Mutations in a minibinder against a DUF302 domain-containing protein

The target was a DUF302 domain-containing protein from Actinomycetota.

Target sequence: MEFTIAADLPIPYDEAVTRTRAGLADAGFGVLTEIDIKATLKKKLDVDVAPKIILGACQPSFAHAALQADPRIAVIMPCNVVVSANGEAGSRIEILDPGTMEKFTGAAELGPIAADARARLTDMLDSLVTGAGA

Starting minibinder: MSRVERAARRAFRVLRRYFSRRAARSLLRRLVRFFREYRAGEISYEAYAKSVEVAIYFAFLDAAGGRASEEEKERFKRIARRLARRYLRLVRGA

A model of the two together, with the target as the first chain:
């Protein structure tokens, strides 16, 4: 079962992270948490892996409305945005599909809230793909 | 110009009465995406129509910088409901 929305970019990891942060801001999402997986695994296990970062993205108005509809949604917030290296010249962005909020809770009121969030994030990904063609 | 393109231009002009060019374009792109989901059978018409209304409401909240009073939020909800009905009528004709 697919639970993410995703895009592949023909740009290096560091640039993809930078553009993703800017795109999230333009879509109205703030980054509340970060986990640098490569750095963490090197530190904890002395294992070398390809660059990967988890960004916890939150749109405050969406979060507030979702929590009012069903407070259990806090278990799957903020919405994780993962940027991974795909070789030296490429990268991949994967985002938790906000539609999971309604699916997991059964709260129909979350449907339209999640739909707007999903549309904003999908538009951001489409824009990053179009812009990366440069 | 196709019927779809004409409907989109009319919808944009309607949204521009309330939103900046950038905000209206961003919002319209999302509303078009909801329509595509509805046409693909991924959501019901009721879910589609509610998504249009909710997205317009959040666009008003964005424009207010996240600092709308409770009175302003209530006004935005009423306007968003009315604007959603107008938008849905335009799209149905395409």
């Amino acid at each position: 079962m697919e639970f993410t929305i995703a895009a592949d970019l023909p740009i290096p990891y560091d640039e993809a992270v930078t553009r993703t942060r800017a795109g999230l801001a333009d879509a109205g999402f703030g980054v509340l948490t970060e986990i640098d997986i490569k750095a963490t695994l090197k530190k904890k296990l002395d294992v070398d892996v390809a660059p990967k970062i988890i960004l916890g993205a939150c749109q405050p108005s969406f979060a507030h409305a979702a929590l009012q509809a069903d407070p259990r949604i806090a278990v799957i917030m903020p919405c994780n945005v993962v940027v991974s290296a795909n070789g030296e010249a490429g990268s991949r962005i994967e985002i938790l599909d906000p539609g999971t909020m309604e699916k997991f809770t059964g709260a129909a009121e979350l449907g339209p809230i999640a739909a707007d969030a999903r549309a904003r994030l999908t538009d951001m990904l489409d824009s990053l793909v179009t812009g990366a063609g440069a | 110009m196709s019927r779809v393109e004409r409907a989109a231009r009319r919808a944009f002009r309607v949204l521009r009465r309330y939103f900046s060019r950038r905000a209206a374009r961003s919002l319209l792109r999302r509303l078009v995406r909801f329509f595509r989901e509805y046409r693909a059978g991924e959501i019901s018409y009721e879910a589609y129509a509610k998504s249009v209304e909710v997205a317009i409401y959040f666009a008003f909240l964005d424009a207010a910088g996240g600092r709308a009073s409770e009175e302003e939020k209530e006004r935005f909800k009423r306007i968003a409901r009315r604007l959603a009905r107008r938008y849905l009528r335009l799209v149905r004709g395409a």

None of these binders was made or assayed, so every structure and every effect on binding is a prediction.

Design 1. The mutation R30S replaced an arginine in the binder's second helix. It had formed a salt bridge with target D116 and lain against A119 and R120, despite sharing the latter's positive charge. In the prediction, the change seemed to hurt badly, and the starting design remained the running best. The variant could not be placed reliably on the target. Serine has neither the charge to pair with D116 nor the length to cover its neighbours, and those losses probably outweighed any relief from repulsion by R120.

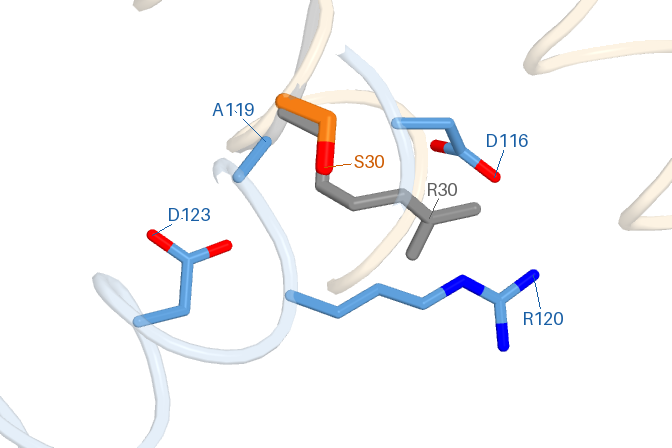
R30S overlaid on the earlier design's pose beside target D116, A119, R120 and D123, with the old side chain gray, the new one orange and the target's residues blue. Dashes in these pictures mark polar contacts in a single prediction; the discussion ignores those that don't recur across predictions.

Design 2. K50A shortened a lysine in the binder's third helix that had rested on target P112. With this mutation the modelled complex weakened sharply, and the variant was dropped. No dependable binding arrangement emerged. The methylene groups of lysine can cover a proline ring in a way that alanine's methyl cannot, which may be part of the reason, although that contact alone hardly accounts for so large a loss.

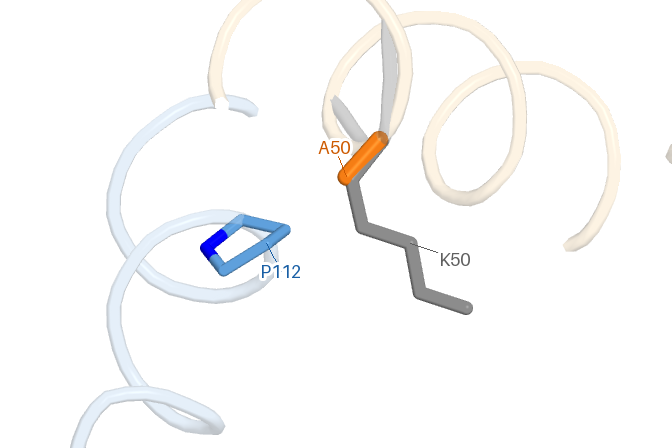
K50A superimposed on the earlier design's pose, with target P112.

Design 3. R30H put a histidine in place of the binder arginine that paired with target D116 and lay across A119 and R120. The result was a large loss of predicted affinity, leaving the running best unchanged. As with serine, the binder's position on the target was uncertain. Histidine offers more bulk than serine but is shorter than arginine and mostly neutral, so both results suggested that this site needs reach and a positive charge.

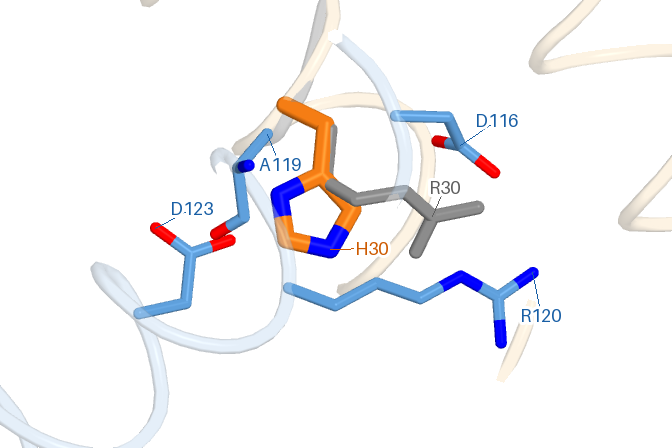
R30H overlaid on the earlier design's pose, with target D116, A119, R120 and D123.

Design 4. F58W enlarged an aromatic residue in the binder's third helix, where phenylalanine had packed against target S61, F62, A65 and I113. Set against the running best, the variant was far inferior in predicted binding and was discarded. It gave no trustworthy pose from which to read new contacts. A plausible explanation is that this largely nonpolar patch had room for a phenyl ring but not for the wider indole.

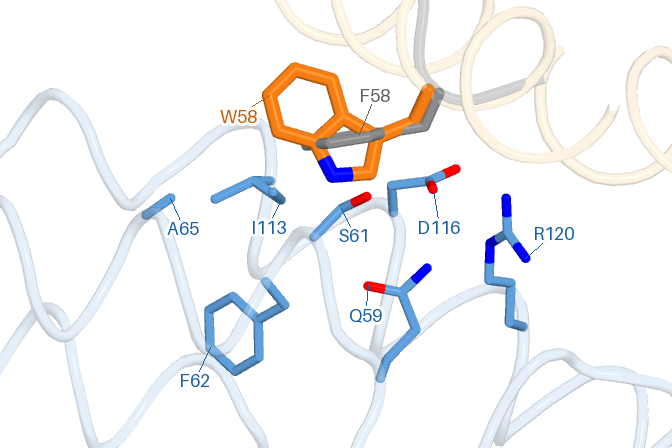
F58W, shown with target Q59, S61, F62, A65, I113, D116 and R120.

Design 5. D62A removed a carboxylate one turn further along the binder's third helix. The aspartate had made a hydrogen bond to Q59, in a target loop, and a salt bridge with target R120. Following the mutation, the target was expected to be bound far less well, so the aspartate stayed. The model did not settle on a convincing complex. Alanine can make neither polar interaction, and the binder had probably lost an anchor linking the loop to the helix bearing R120.

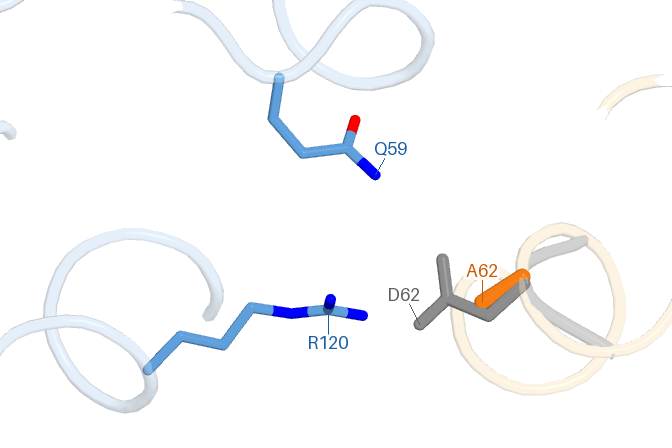
D62A superimposed on the earlier design's pose, with target Q59 and R120.

Design 6. R22K exchanged one basic residue for another in the binder's second helix, where the arginine had only grazed target D26. With lysine in place, the binder was predicted to hold the target more tightly, and this variant became the running best. K22 made no persistent contact with the target, so the contacts did not explain the gain. An indirect effect on the binder's own helix was conceivable.

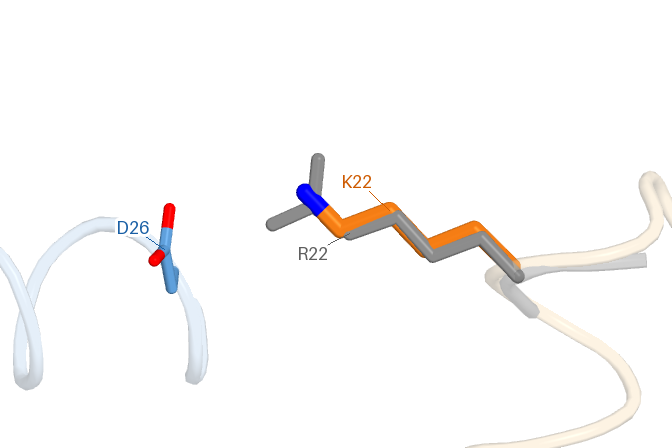
R22K, shown with target D26.

Design 7. K73L, made with K22 now in place, put a leucine in the binder's fourth helix, where lysine had just brushed target H64. The change seemed to hurt predicted binding and was not kept. L73 had no lasting contact with the target. A hydrophobic side chain with nothing to pack against may suit this peripheral position less well than a charged one, but the lost contact was too faint to establish a cause.

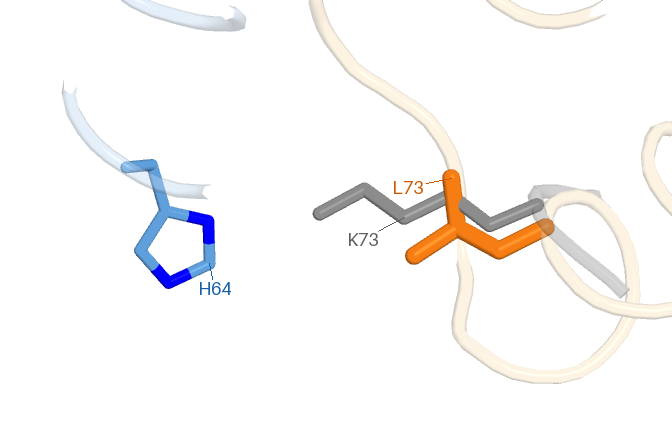
K73L, shown with target H64.

Design 8. D62E added one methylene to the binder aspartate that engaged target Q59 and R120. The computed complex weakened greatly as a result, and the running best stood. E62 still formed the salt bridge with R120, but the hydrogen bond to Q59 was gone. Charge alone was evidently not enough, and the shorter aspartate probably held its carboxylate where it could serve both partners.

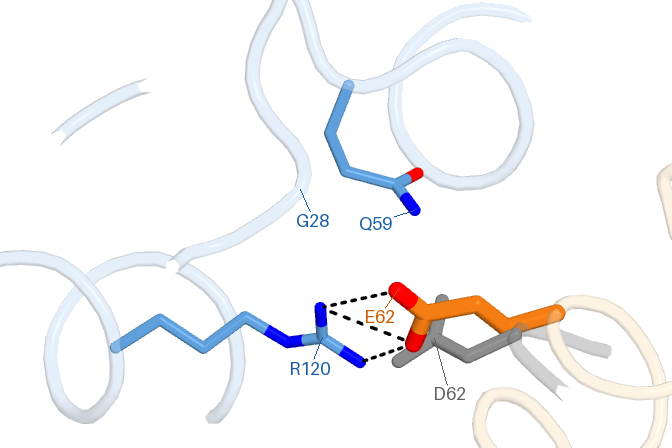
D62E, shown with target G28, Q59 and R120.

Design 9. S26V introduced a valine in the binder's second helix, at a serine that had no regular contact with the target. Predicted affinity fell, and the serine was retained. V26 did not engage the target either, but elsewhere binder R30 and A55 lost their packing against target D116. The β-branched valine, one turn from R30 and not well suited to a helix, may have shifted the way the binder's helices met the target.

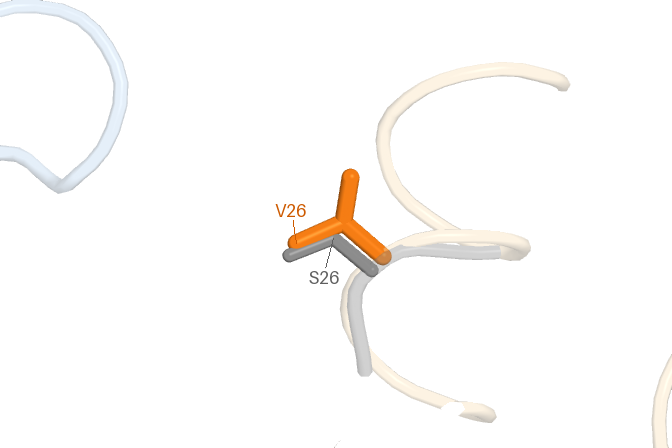
S26V, with no target residue near enough to be drawn.

Design 10. R33K altered an arginine in the binder's second helix that had lain along target A119 and T122 and formed salt bridges with D123 and D126. Compared with the running best, its modelled binding was much poorer, and it was set aside. K33 kept A119 and the bridge to D123 but lost T122 and D126, while binder L61 came to rest on target S61. Arginine's longer side chain and broad guanidinium group probably let it span acidic residues a helical turn apart, which lysine's compact amine did not manage.

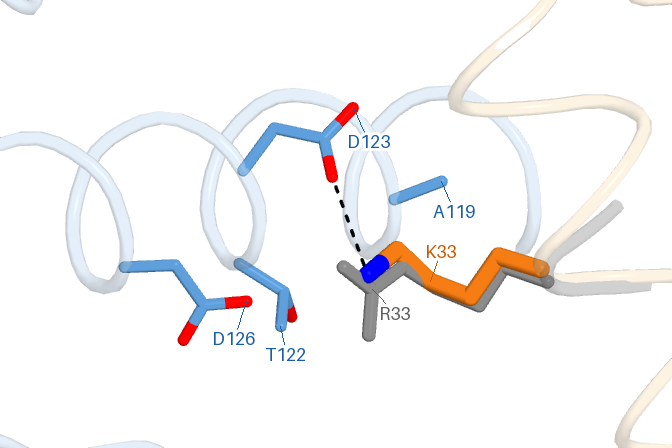
R33K, shown with target A119, T122, D123 and D126.

Design 11. D62Q placed a neutral amide at the binder position where aspartate linked target Q59 and R120. After this mutation, the target was predicted to be bound much more weakly than by the running best, which was retained. Q62 made a hydrogen bond to R120 in place of the salt bridge and lost Q59. Binder L61 again packed on target S61, without rescuing the design. Together with alanine and glutamate, this suggested that the site depends on aspartate's particular combination of length and charge.

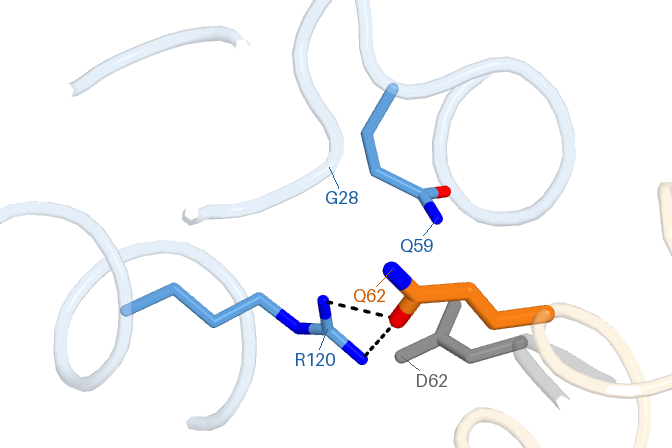
D62Q, shown with target G28, Q59 and R120.

Design 12. F58L substituted an aliphatic side chain for the binder ring that sat against target S61, F62, A65 and I113. The binder was expected to hold the target about as well as before, and the running best kept its phenylalanine. L58 stayed on S61 and picked up D116, but no longer packed against F62, A65 or I113. Taken with the tryptophan result, this implied that the site tolerates a smaller hydrophobic residue more readily than a larger one, and that an aromatic ring is not essential.

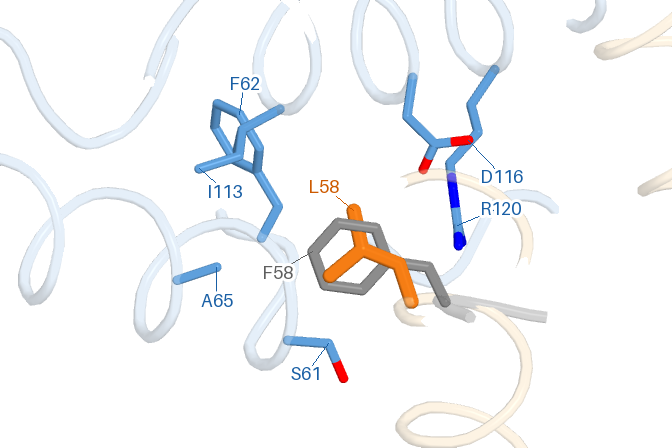
F58L, shown with target S61, F62, A65, I113, D116 and R120.

Design 13. R29F replaced an arginine in the binder's second helix that had packed against target D123. The change appeared to harm predicted binding and was not carried forward. F29 made only glancing contact with D123. Although the arginine had not formed a salt bridge there, a flexible, positive side chain was probably a better neighbour for this acidic stretch than a rigid, nonpolar ring.

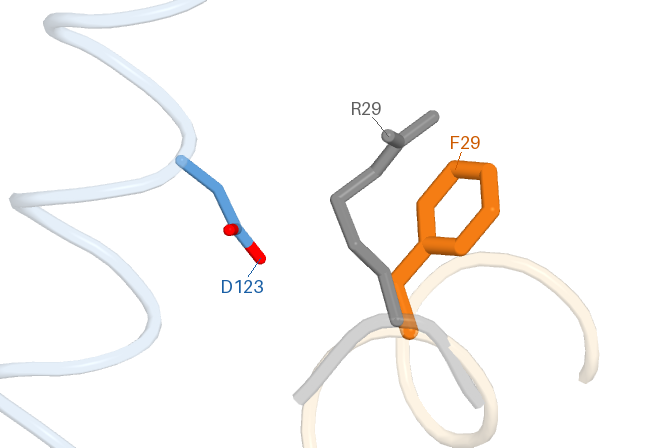
R29F, shown with target D123.

Design 14. S51H put a larger side chain in the binder's third helix, where serine had made only faint contact with target P112 and A115. Owing to this mutation, the modelled complex strengthened, and the variant, which also carried R22K, became the running best. H51 packed against both P112 and A115, and binder L61 gained contact with target S61. The imidazole probably filled space that serine had left open over these small nonpolar residues. The L61 contact was a less persuasive explanation, since it had also appeared with R33K and D62Q.

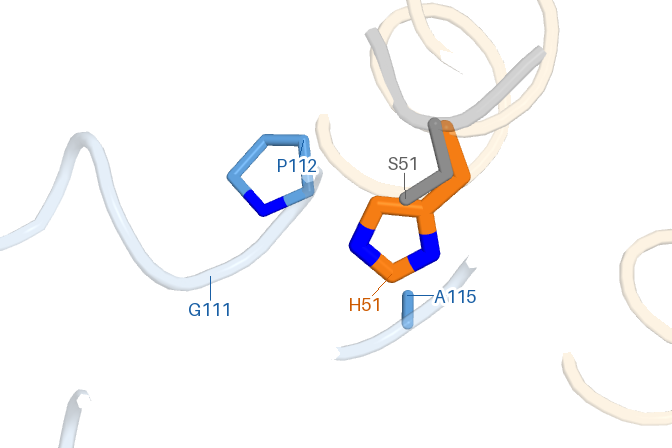
S51H, shown with target G111, P112 and A115.

Design 15. E37Q neutralized a glutamate in the binder's second helix. It had formed a salt bridge with target R118 in the starting design, but in the running best it scarcely reached that residue. Predicted affinity came out about level, and the glutamate was left in place. Q37 touched R118 just as lightly. The charge apparently contributed little in this background, as would be expected of a loose pairing at the edge of the interface.

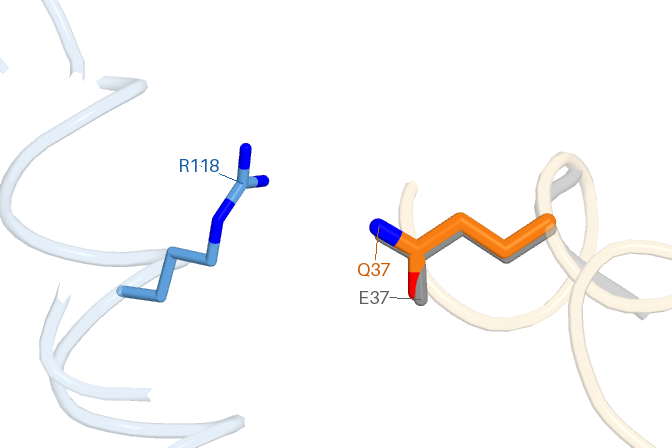
E37Q, shown with target R118.

Design 16. D62E was made again, this time in the binder carrying both K22 and H51, whose aspartate still engaged target Q59 and R120. Against the running best, its computed binding was far inferior, and the mutation was rejected. Once more, glutamate preserved the salt bridge with R120 and gave up the hydrogen bond to Q59. The same result in a second background supported the inference that the carboxylate has to be precisely placed.

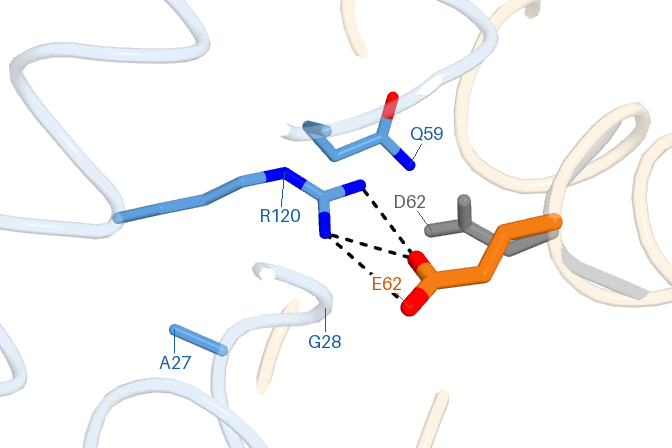
D62E, shown with target A27, G28, Q59 and R120.

The best design overall was design 14, which differed from the start by R22K and S51H. Its predicted binding was far better than that of the starting design, and its interface was modelled with confidence.

Final minibinder: MSRVERAARRAFRVLRRYFSRKAARSLLRRLVRFFREYRAGEISYEAYAKHVEVAIYFAFLDAAGGRASEEEKERFKRIARRLARRYLRLVRGA

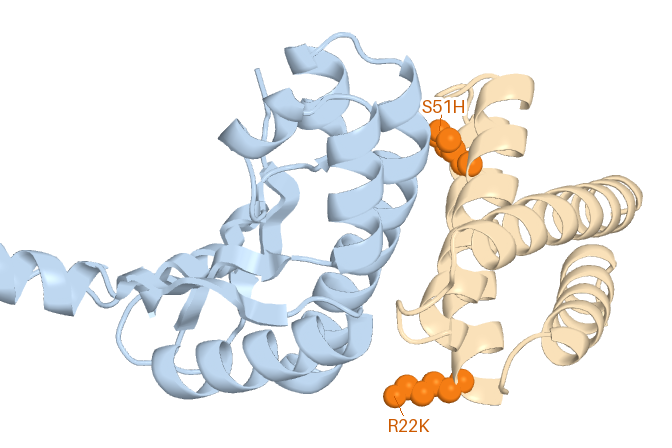
The whole final complex, with the target pale blue, the binder pale orange and the side chains that differ from the start shown as orange spheres.

Against this target, the predictions favored a binder whose second and third helices met the target helix running from P112 to D126 and the neighbouring patch from Q59 to A65. On the binder's second helix they favored arginines facing the target's aspartates: R30 at D116, R33 spanning D123 and D126, and R29 beside D123. On the third helix they favored aspartate at 62, joining target Q59 and R120, and a medium-sized hydrophobic residue at 58, either phenylalanine or leucine. Around target P112 and A115 they favored side chains large enough to cover the surface, namely lysine at binder position 50 and histidine at 51. Binder F34, V54, A55 and L61 also packed against the target but were never varied.

The predictions disfavored replacing the interface arginines, even with lysine at 33, as well as trimming K50, enlarging 58 to tryptophan, and lengthening or neutralizing D62. Hydrophobic replacements at binder positions 26 and 73, which found no partner on the target, also did worse. The charge at 37 appeared dispensable, and lysine was preferred to arginine at 22 for reasons the contacts did not reveal.